The target is a thioredoxin-like fold domain-containing protein from a marine sediment metagenome.

Target sequence: MKPNKVSITIISIPDCPPCDKLKIIIDDLLANNKFLKKYVTEVSIKRFSKKHNEFPVFQIYNNETGNLVYEVIGCYGQATVFWKLIKWIMPNGK

Starting nanobody, numbered sequentially along the chain: EVQLVESGGGVVQPGGSLRLSCVASRITIRDNRMAWYRQTPGNQRDWLATITIKSNTYYADSVKGRFTVSRDNAKNTVYLQMNSLRPEDTALYYCRDNGDNYWGQGTLVTVSS

Predicted structure:
């Protein structure tokens, strides 16, 4: 089983406390976990999306394929964000 | 409505070069994860290259070293520079906004020996 490198995009808007909170959670996870820091190669903010009307939007992309592999609306706790990142970095024995 | 328009395709000899362009309207290329794909008849679209919001680039193994993705934010345009073209590179080439899932109509590249 080989890990995938992934990228995170947060879709946000101005004056969005839950967007800011999600960014803080992600930054804290990466600062405190060497494995995540190695395999999450980019965290970026997208300021607007015509396809979304609720924010934040948390997106995970697989760097090897360029595909959006996970998307959810809202700000979740640190443990939930951690396990979603692990899921897409470490495919289930496949 | 968002439009992505590819151009620059054509007929070229093996070993030749082409530069494809993808001009975007109603989205800003700088703010989006943009990618190039290609498709041959009867097959799924194959990912080739990505340029991210932070301008990091990633390539499929089949084109690494031969193809270069870039962009010009002032022109709202993404490019694919294709060098050392081979007959197996013959395909319909698509530009895509991977975040919002918009596709262009494609531009045809034929590499003929």
């Amino acid at each position: 089983m080989k890990p995938n490198k992934v990228s995170i995009t947060i879709i946000s808007i101005p004056d969005c406390p839950p967007c800011d909170k999600l960014k803080i959670i992600i930054d804290d996870l990466l600062a405190n976990n060497k494995f995540l820091k190695k395999y999450v190669t980019e965290v970026s903010i997208k300021r607007f999306s015509k396809k979304h009307n609720e924010f934040p939007v948390f997106q995970i992309y697989n760097n090897e394929t360029g595909n959006l592999v996970y998307e959810v609306i809202g700000c979740y706790g640190q443990a939930t964000v951690f396990w979603k990142l692990i899921k897409w970095i470490m495919p289930n024995g496949k | 409505e968002v439009q992505l328009v590819e151009s620059g395709g054509g007929v070229v000899q093996p070993g030749g070069s082409l530069r494809l362009s993808c001009v975007a309207s109603r989205i800003t290329i700088r703010d989006n994860r943009m990618a190039w794909y290609r498709q041959t008849p009867g097959n799924q679209r194959d990912w080739l290259a990505t340029i991210t919001i932070k301008s990091n680039t990633y390539y499929a193994d089949s084109v690494k070293g031969r193809f270069t993705v870039s962009r010009d934010n002032a022109k709202n345009t993404v490019y694919l520079q294709m060098n050392s073209l081979r007959p197996e590179d013959t395909a319909l080439y698509y530009c895509r906004d991977n975040g919002d899932n918009y596709w262009g109509q494609g531009t045809l590249v034929t590499v003929s020996s």

All structures and binding outcomes here are predictions, with no experimental measurements behind them.

## Mutant 1

Problem: Explain what N98Q+D100Y does to the binding of the starting design, the first incumbent.

Solution: It impairs predicted binding. In the incumbent's CDR3, Asn98 hydrogen-bonds to the backbone of target Gly66, while Asp100 forms a salt bridge with target Lys46 and both packs against and hydrogen-bonds to Lys51. The mutant cannot be placed reliably on the target. Tyrosine lacks the charge for that salt bridge, a plausible cause, although the longer Gln98 may also contribute.

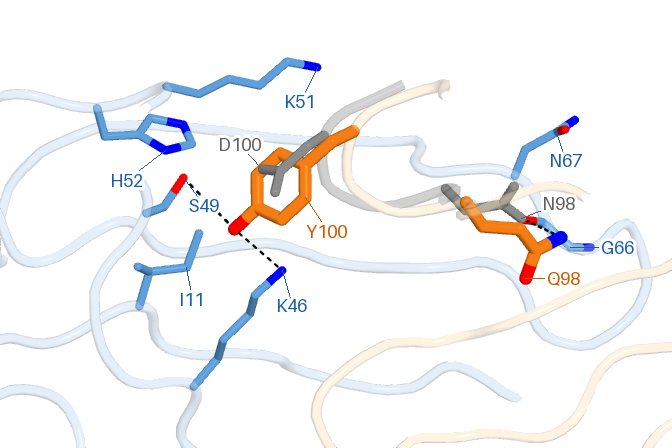
N98Q+D100Y near target Lys46, Lys51 and Gly66, with old side chains gray, new ones orange and target residues blue. Throughout, dashed lines are the polar contacts of just the one model drawn; the text goes by what most predictions agree on, which may be fewer bonds.

## Mutant 2

Problem: Following D31P+I53V, how does the binder compare with the incumbent?

Solution: It is predicted to bind worse. In CDR2, Val53 keeps isoleucine's packing on target Ser44 and adds a backbone hydrogen bond to Glu42. In CDR1, Pro31 loses aspartate's faint contact with target Lys46. Elsewhere, binder Gly99 gains a backbone hydrogen bond to Tyr61, but binder Asn32 loses its bond to Lys46, and packing on Ser44 and Lys51 thins. Proline's rigid backbone may disturb neighbouring Asn32.

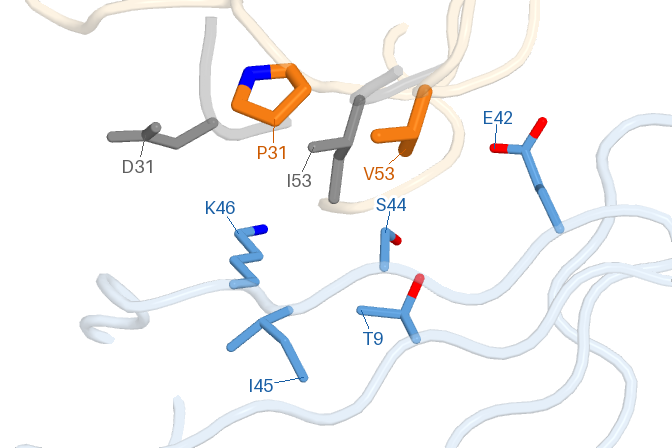
D31P+I53V with target Glu42, Ser44 and Lys46.

## Mutant 3

Problem: How would you characterise the impact of D100N+Y102F on the bound state?

Solution: The modelled bound state is destabilised. Both changes lie in CDR3, where Asp100 pairs with target Lys46 and Tyr102 rests against target Lys51. No dependable complex emerges for the mutant. Asparagine keeps aspartate's size but not its charge, which again suggests that this lysine-rich patch prefers an acid. The loss of Tyr102's hydroxyl cannot be judged separately.

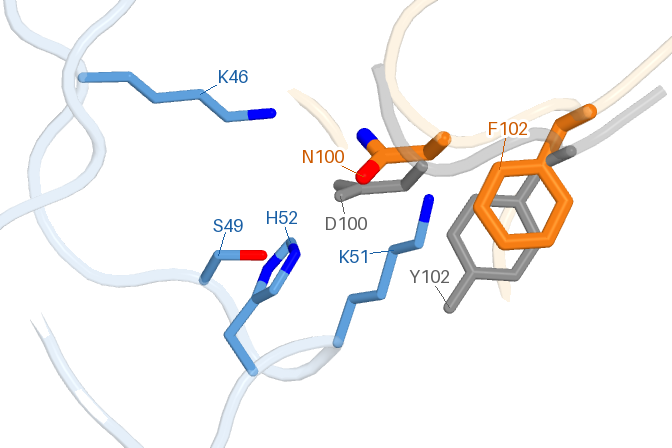
D100N+Y102F with target Lys46, Ser49 and Lys51.

## Mutant 4

Problem: Is there any binding penalty from R26K+D31K?

Solution: Yes, a penalty is predicted. These CDR1 positions are peripheral in the incumbent, with Arg26 grazing target Lys50 and Asp31 grazing target Lys46, yet the mutant's placement is uncertain. Such faint contacts explain little. R26K preserves charge whereas D31K reverses it, so repulsion from the target's lysines is one possibility.

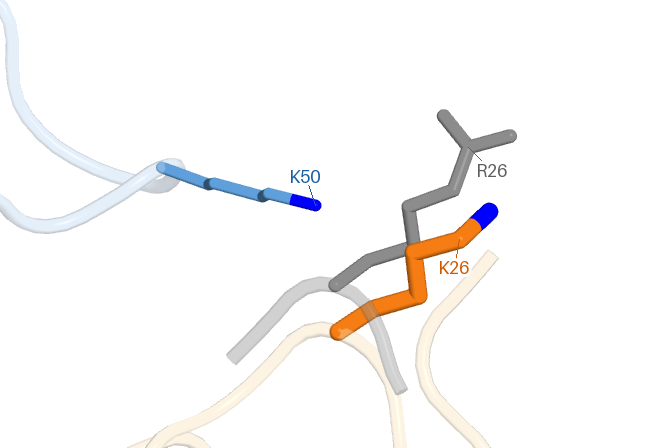
R26K with target Lys50.

## Mutant 5

Problem: Is binding to the target worse or better with R33I+K54F?

Solution: Far worse, according to the prediction. The incumbent's Arg33, in CDR1, packs against target Tyr61. Its Lys54, in CDR2, lies along a target strand, packing on Glu42 and Ser44 and hydrogen-bonding with Glu42 and the Val43 backbone. The mutant has no trustworthy binding geometry. Phenylalanine probably suits this polar, acidic spot poorly, and the shorter, branched Ile33 may fit Tyr61 less well.

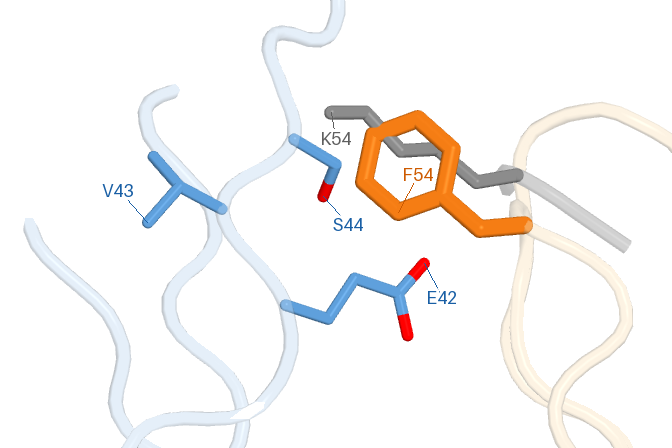
K54F with target Glu42, Val43 and Ser44.

## Mutant 6

Problem: Would Y58W+N98L strengthen how the binder grips the target?

Solution: Yes, it strengthens predicted binding. In CDR2, Tyr58 hydrogen-bonds to target Thr41 and Asn63 and packs on the latter. Trp58 gives up those bonds but spreads its larger ring across Lys5, Thr41 and Asn63. In CDR3, Leu98 drops asparagine's bond to target Gly66 and only brushes that residue and Tyr61. Broader packing may outweigh the lost hydrogen bonds, though neither change is tested alone. Both are kept in the new incumbent.

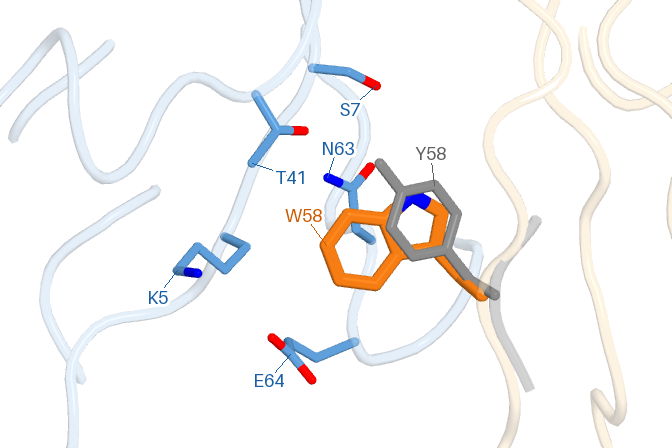
Y58W with target Lys5, Thr41 and Asn63.

## Mutant 7

Problem: Explain what R33L+D100Y does to the binding of the nanobody.

Solution: It greatly impairs predicted binding. In the current incumbent, Arg33 hydrogen-bonds to target Ser7 as well as packing on Tyr61, and Asp100 engages target Lys46, Ser49 and Lys51. The mutant finds no convincing position. Leucine's side chain cannot hydrogen-bond, and tyrosine cannot form the salt bridge. As in mutants 1 and 3, a neutral residue at position 100 accompanies a setback, though always alongside another change.

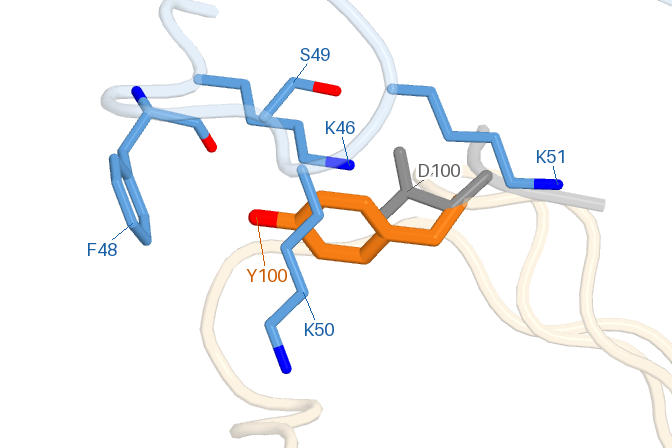
D100Y, overlaid on the earlier design's pose, with target Lys46, Ser49 and Lys51.

## Mutant 8

Problem: Following G99S+D100E, how does the binder compare with the incumbent?

Solution: It is predicted to bind better. In CDR3, Gly99 only skims target Lys46, Gln59 and Tyr61, whereas Ser99 packs against Lys46. Glu100 retains aspartate's salt bridge to Lys46, hydrogen bond to Ser49 and packing on Lys51. It also packs on Ser49 and hydrogen-bonds to the backbone of Lys50 and Lys51. An extra methylene apparently lets the same charge reach further into this target loop, and serine may help too. This mutant becomes the incumbent.

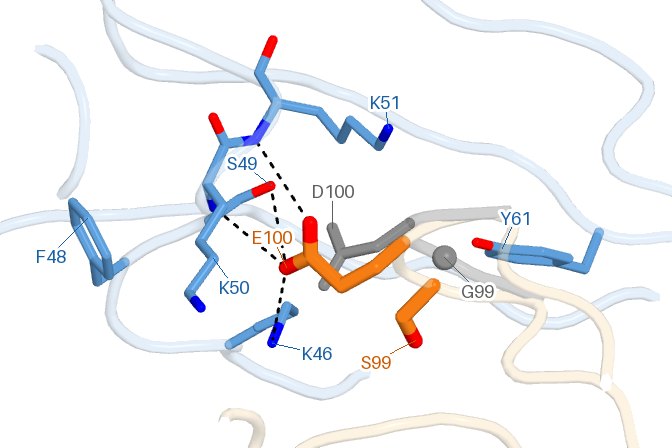
G99S+D100E with target Lys46, Ser49, Lys50 and Lys51.

## Mutant 9

Problem: How would you characterise the impact of T52P+S99G on the bound state?

Solution: The computed bound state is strongly destabilised. In the incumbent, Thr52 of CDR2 hydrogen-bonds to target Glu42 and Ser99 packs on target Lys46, while the mutant's arrangement is unresolved. Proline has no hydrogen-bond donor and may distort CDR2. Since earlier incumbents tolerate Gly99, proline is the likelier cause, but the reversion may add to the cost.

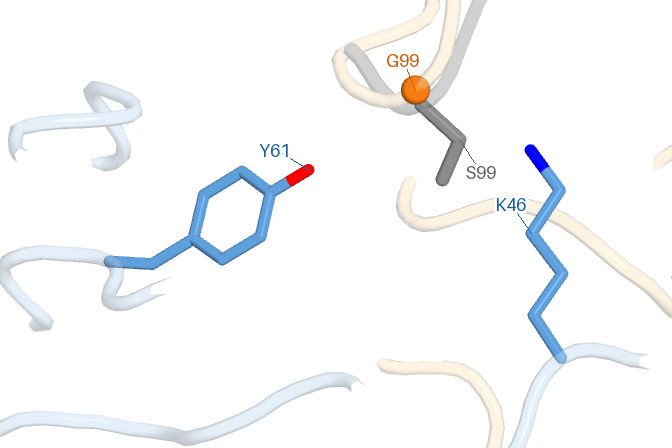
S99G with target Lys46 and Tyr61.

## Mutant 10

Problem: Does R33Y+Y102F carry any binding penalty?

Solution: Yes, the prediction shows a penalty. Tyr33 keeps arginine's packing on target Tyr61, packs on Ser7 instead of hydrogen-bonding to it, and bonds to Thr9. Phe102 loses tyrosine's contact with target Lys51. Binder Val2 gains packing on Lys50, while binder Lys54 comes away from Ser44. With gains and losses mixed, the contacts give no clear cause.

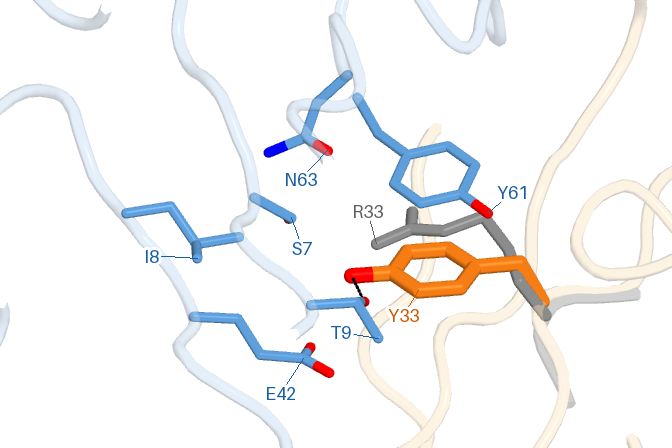
R33Y with target Ser7, Thr9 and Tyr61.

## Mutant 11

Problem: Is binding worse or better with D31S+R33F?

Solution: It is predicted to be much worse. Ser31, like aspartate, hardly reaches target Lys46. Phe33 packs on target Ser7 and Tyr61 but lacks arginine's hydrogen bond. Binder Val2 and Glu100 gain contacts with Lys50 and Lys51 respectively, and binder Lys54 again leaves Ser44. These shifts do not account for so large a drop. A rigid ring may fit poorly at position 33, or the charge of Asp31 may matter at a distance.

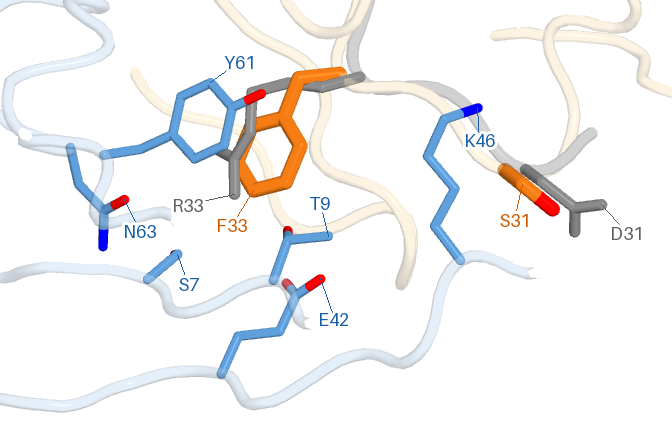
D31S+R33F with target Ser7, Lys46 and Tyr61.

## Mutant 12

Problem: Would R33N+W58V strengthen the binder's grip?

Solution: No, it greatly weakens the predicted grip. The incumbent's Arg33 reaches target Ser7 and Tyr61, and its Trp58 covers target Lys5, Thr41 and Asn63. The mutant cannot be positioned with any certainty. Both replacements are much smaller, so they probably leave gaps over neighbouring parts of the target.

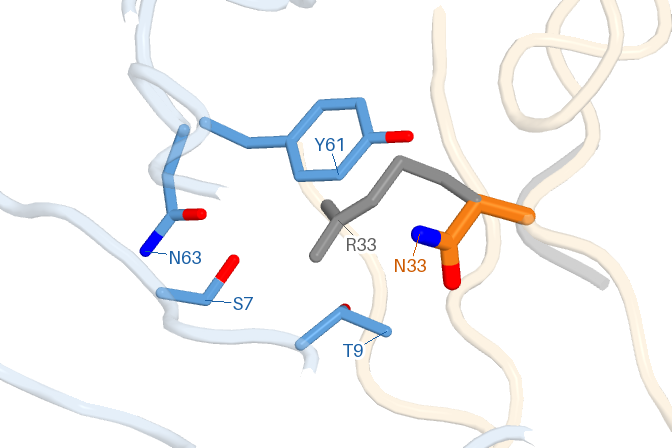
R33N, overlaid on the earlier design's pose, with target Ser7 and Tyr61.

## Mutant 13

Problem: Explain what I29V+R33M does to the binding of the nanobody.

Solution: It enhances predicted binding. Position 29 in CDR1 makes no lasting target contact with either residue. Met33 gives up arginine's bond to target Ser7 but still packs on Tyr61. Binder Val2 now meets Lys50, and Glu100 adds packing on Lys46 and a bond from its own backbone to Lys51. Methionine is long, unbranched and flexible like arginine, so it may preserve the fit without burying a charge. Val29 could also help indirectly. Both changes pass into the new incumbent.

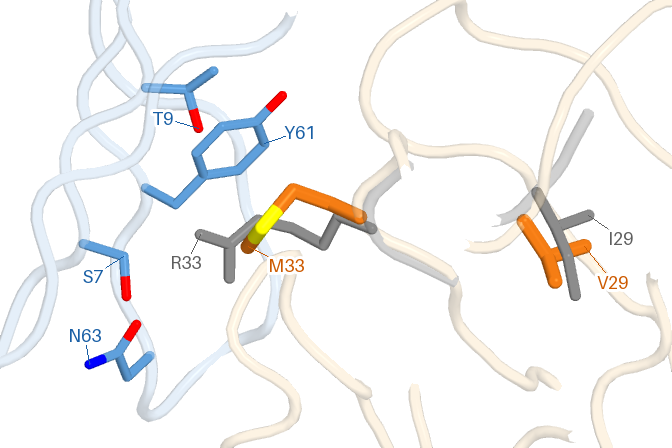
I29V+R33M with target Ser7, Thr9 and Tyr61.

## Mutant 14

Problem: Following R26S+T28S, how does the binder compare with the incumbent?

Solution: It is predicted to bind comparably. In CDR1, Ser26 only brushes target Lys50, as arginine does, and neither threonine nor serine at position 28 keeps contact with the target. This edge of the loop appears to contribute little. The incumbent stays.

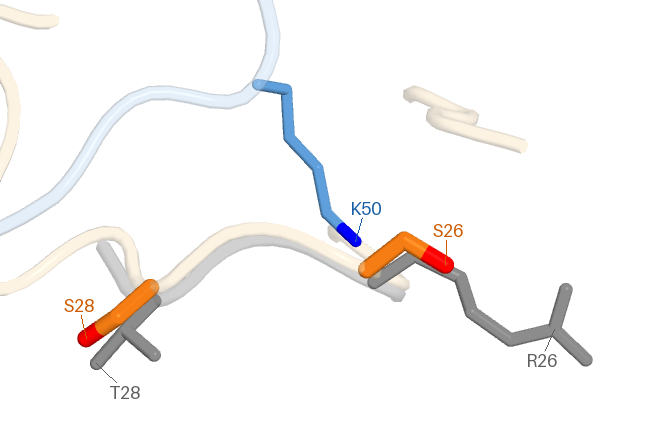
R26S+T28S with target Lys50.

## Mutant 15

Problem: How would you characterise the impact of M33F+W58Y on the bound state?

Solution: The modelled bound state is destabilised. Phe33 packs on target Ser7 in addition to methionine's partner, Tyr61. Tyr58 restores the hydrogen bonds to target Thr41 and Asn63 but loses tryptophan's packing on Lys5 and Thr41. Binder Ser99 gains a backbone bond to target Gln59. Extra hydrogen bonds do not rescue the pair, which is consistent with a preference for broad coverage at position 58 and flexibility at 33.

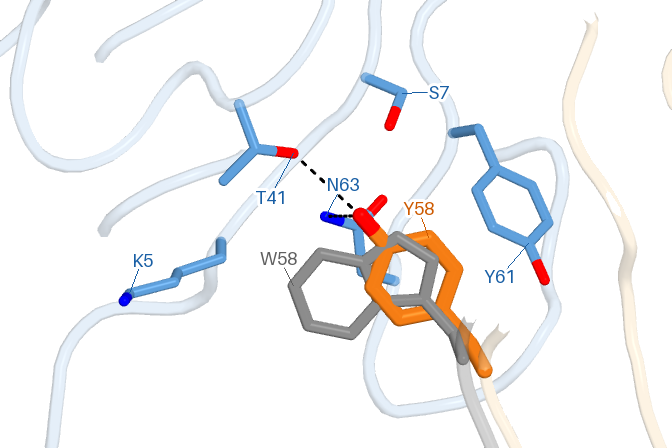
W58Y with target Lys5, Thr41 and Asn63.

## Mutant 16

Problem: Is there any binding penalty from N56D+Y102T?

Solution: Yes, a large one is predicted. In CDR2, Asn56 hydrogen-bonds to target Glu42, whereas Asp56 puts a negative charge beside that acid. Thr102 loses what is by now only a faint contact with target Lys50. Binder Leu98 gains packing on Tyr61, but Thr52 and Glu100 lose theirs on Glu42 and Lys46 respectively. Repulsion at Glu42 is the likeliest explanation, although Thr102 may share responsibility.

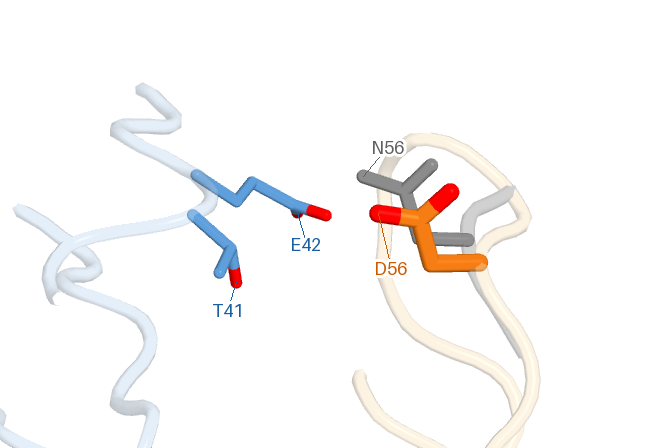
N56D with target Thr41 and Glu42.

## What the target wants

The best design is mutant 13, which carries I29V+R33M+Y58W+N98L+G99S+D100E. It has a confidently modelled interface and is predicted to bind far better than the starting nanobody.

Final sequence: EVQLVESGGGVVQPGGSLRLSCVASRITVRDNMMAWYRQTPGNQRDWLATITIKSNTWYADSVKGRFTVSRDNAKNTVYLQMNSLRPEDTALYYCRDLSENYWGQGTLVTVSS

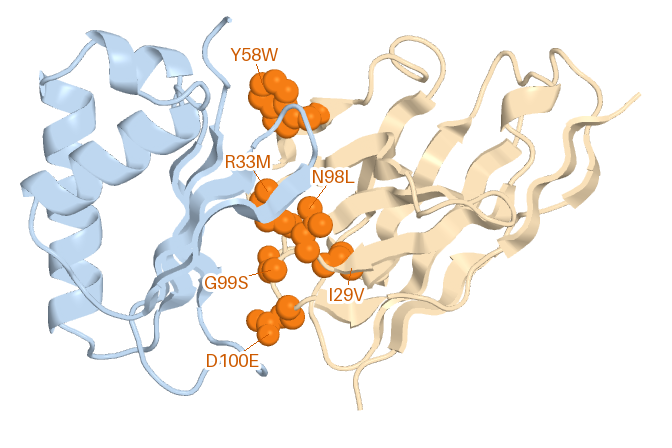
The whole final complex, with the target pale blue, the binder pale orange and side chains that differ from the start as orange spheres.

Because changes come in pairs, individual preferences remain inferences. At the target's basic patch, from Lys46 to Lys51, the predictions favor an acid at binder position 100, best as glutamate beside Ser99, with Asn32 also bonding to Lys46. Around target Glu42 they favor keeping the binder's hydrogen-bond donors Thr52, Lys54 and Asn56, with Ile53 against Ser44.

For packing, the predictions favor a long, flexible methionine at binder position 33 against target Tyr61 and a broad tryptophan at 58 over Lys5, Thr41 and Asn63. Framework Trp47, never varied, rests on target Glu64, Thr65 and Gly66. Binder positions 26 and 28 tolerate serine, and 98 needs no side-chain hydrogen bond.

The predictions disfavor designs with a neutral residue at binder position 100, an acid at 56, proline at 52, phenylalanine at 54, a small residue at 58, or shorter or aromatic side chains at 33. They also favor leaving Asp31 and Tyr102 alone, since every mutant replacing either fares worse despite their modest contacts.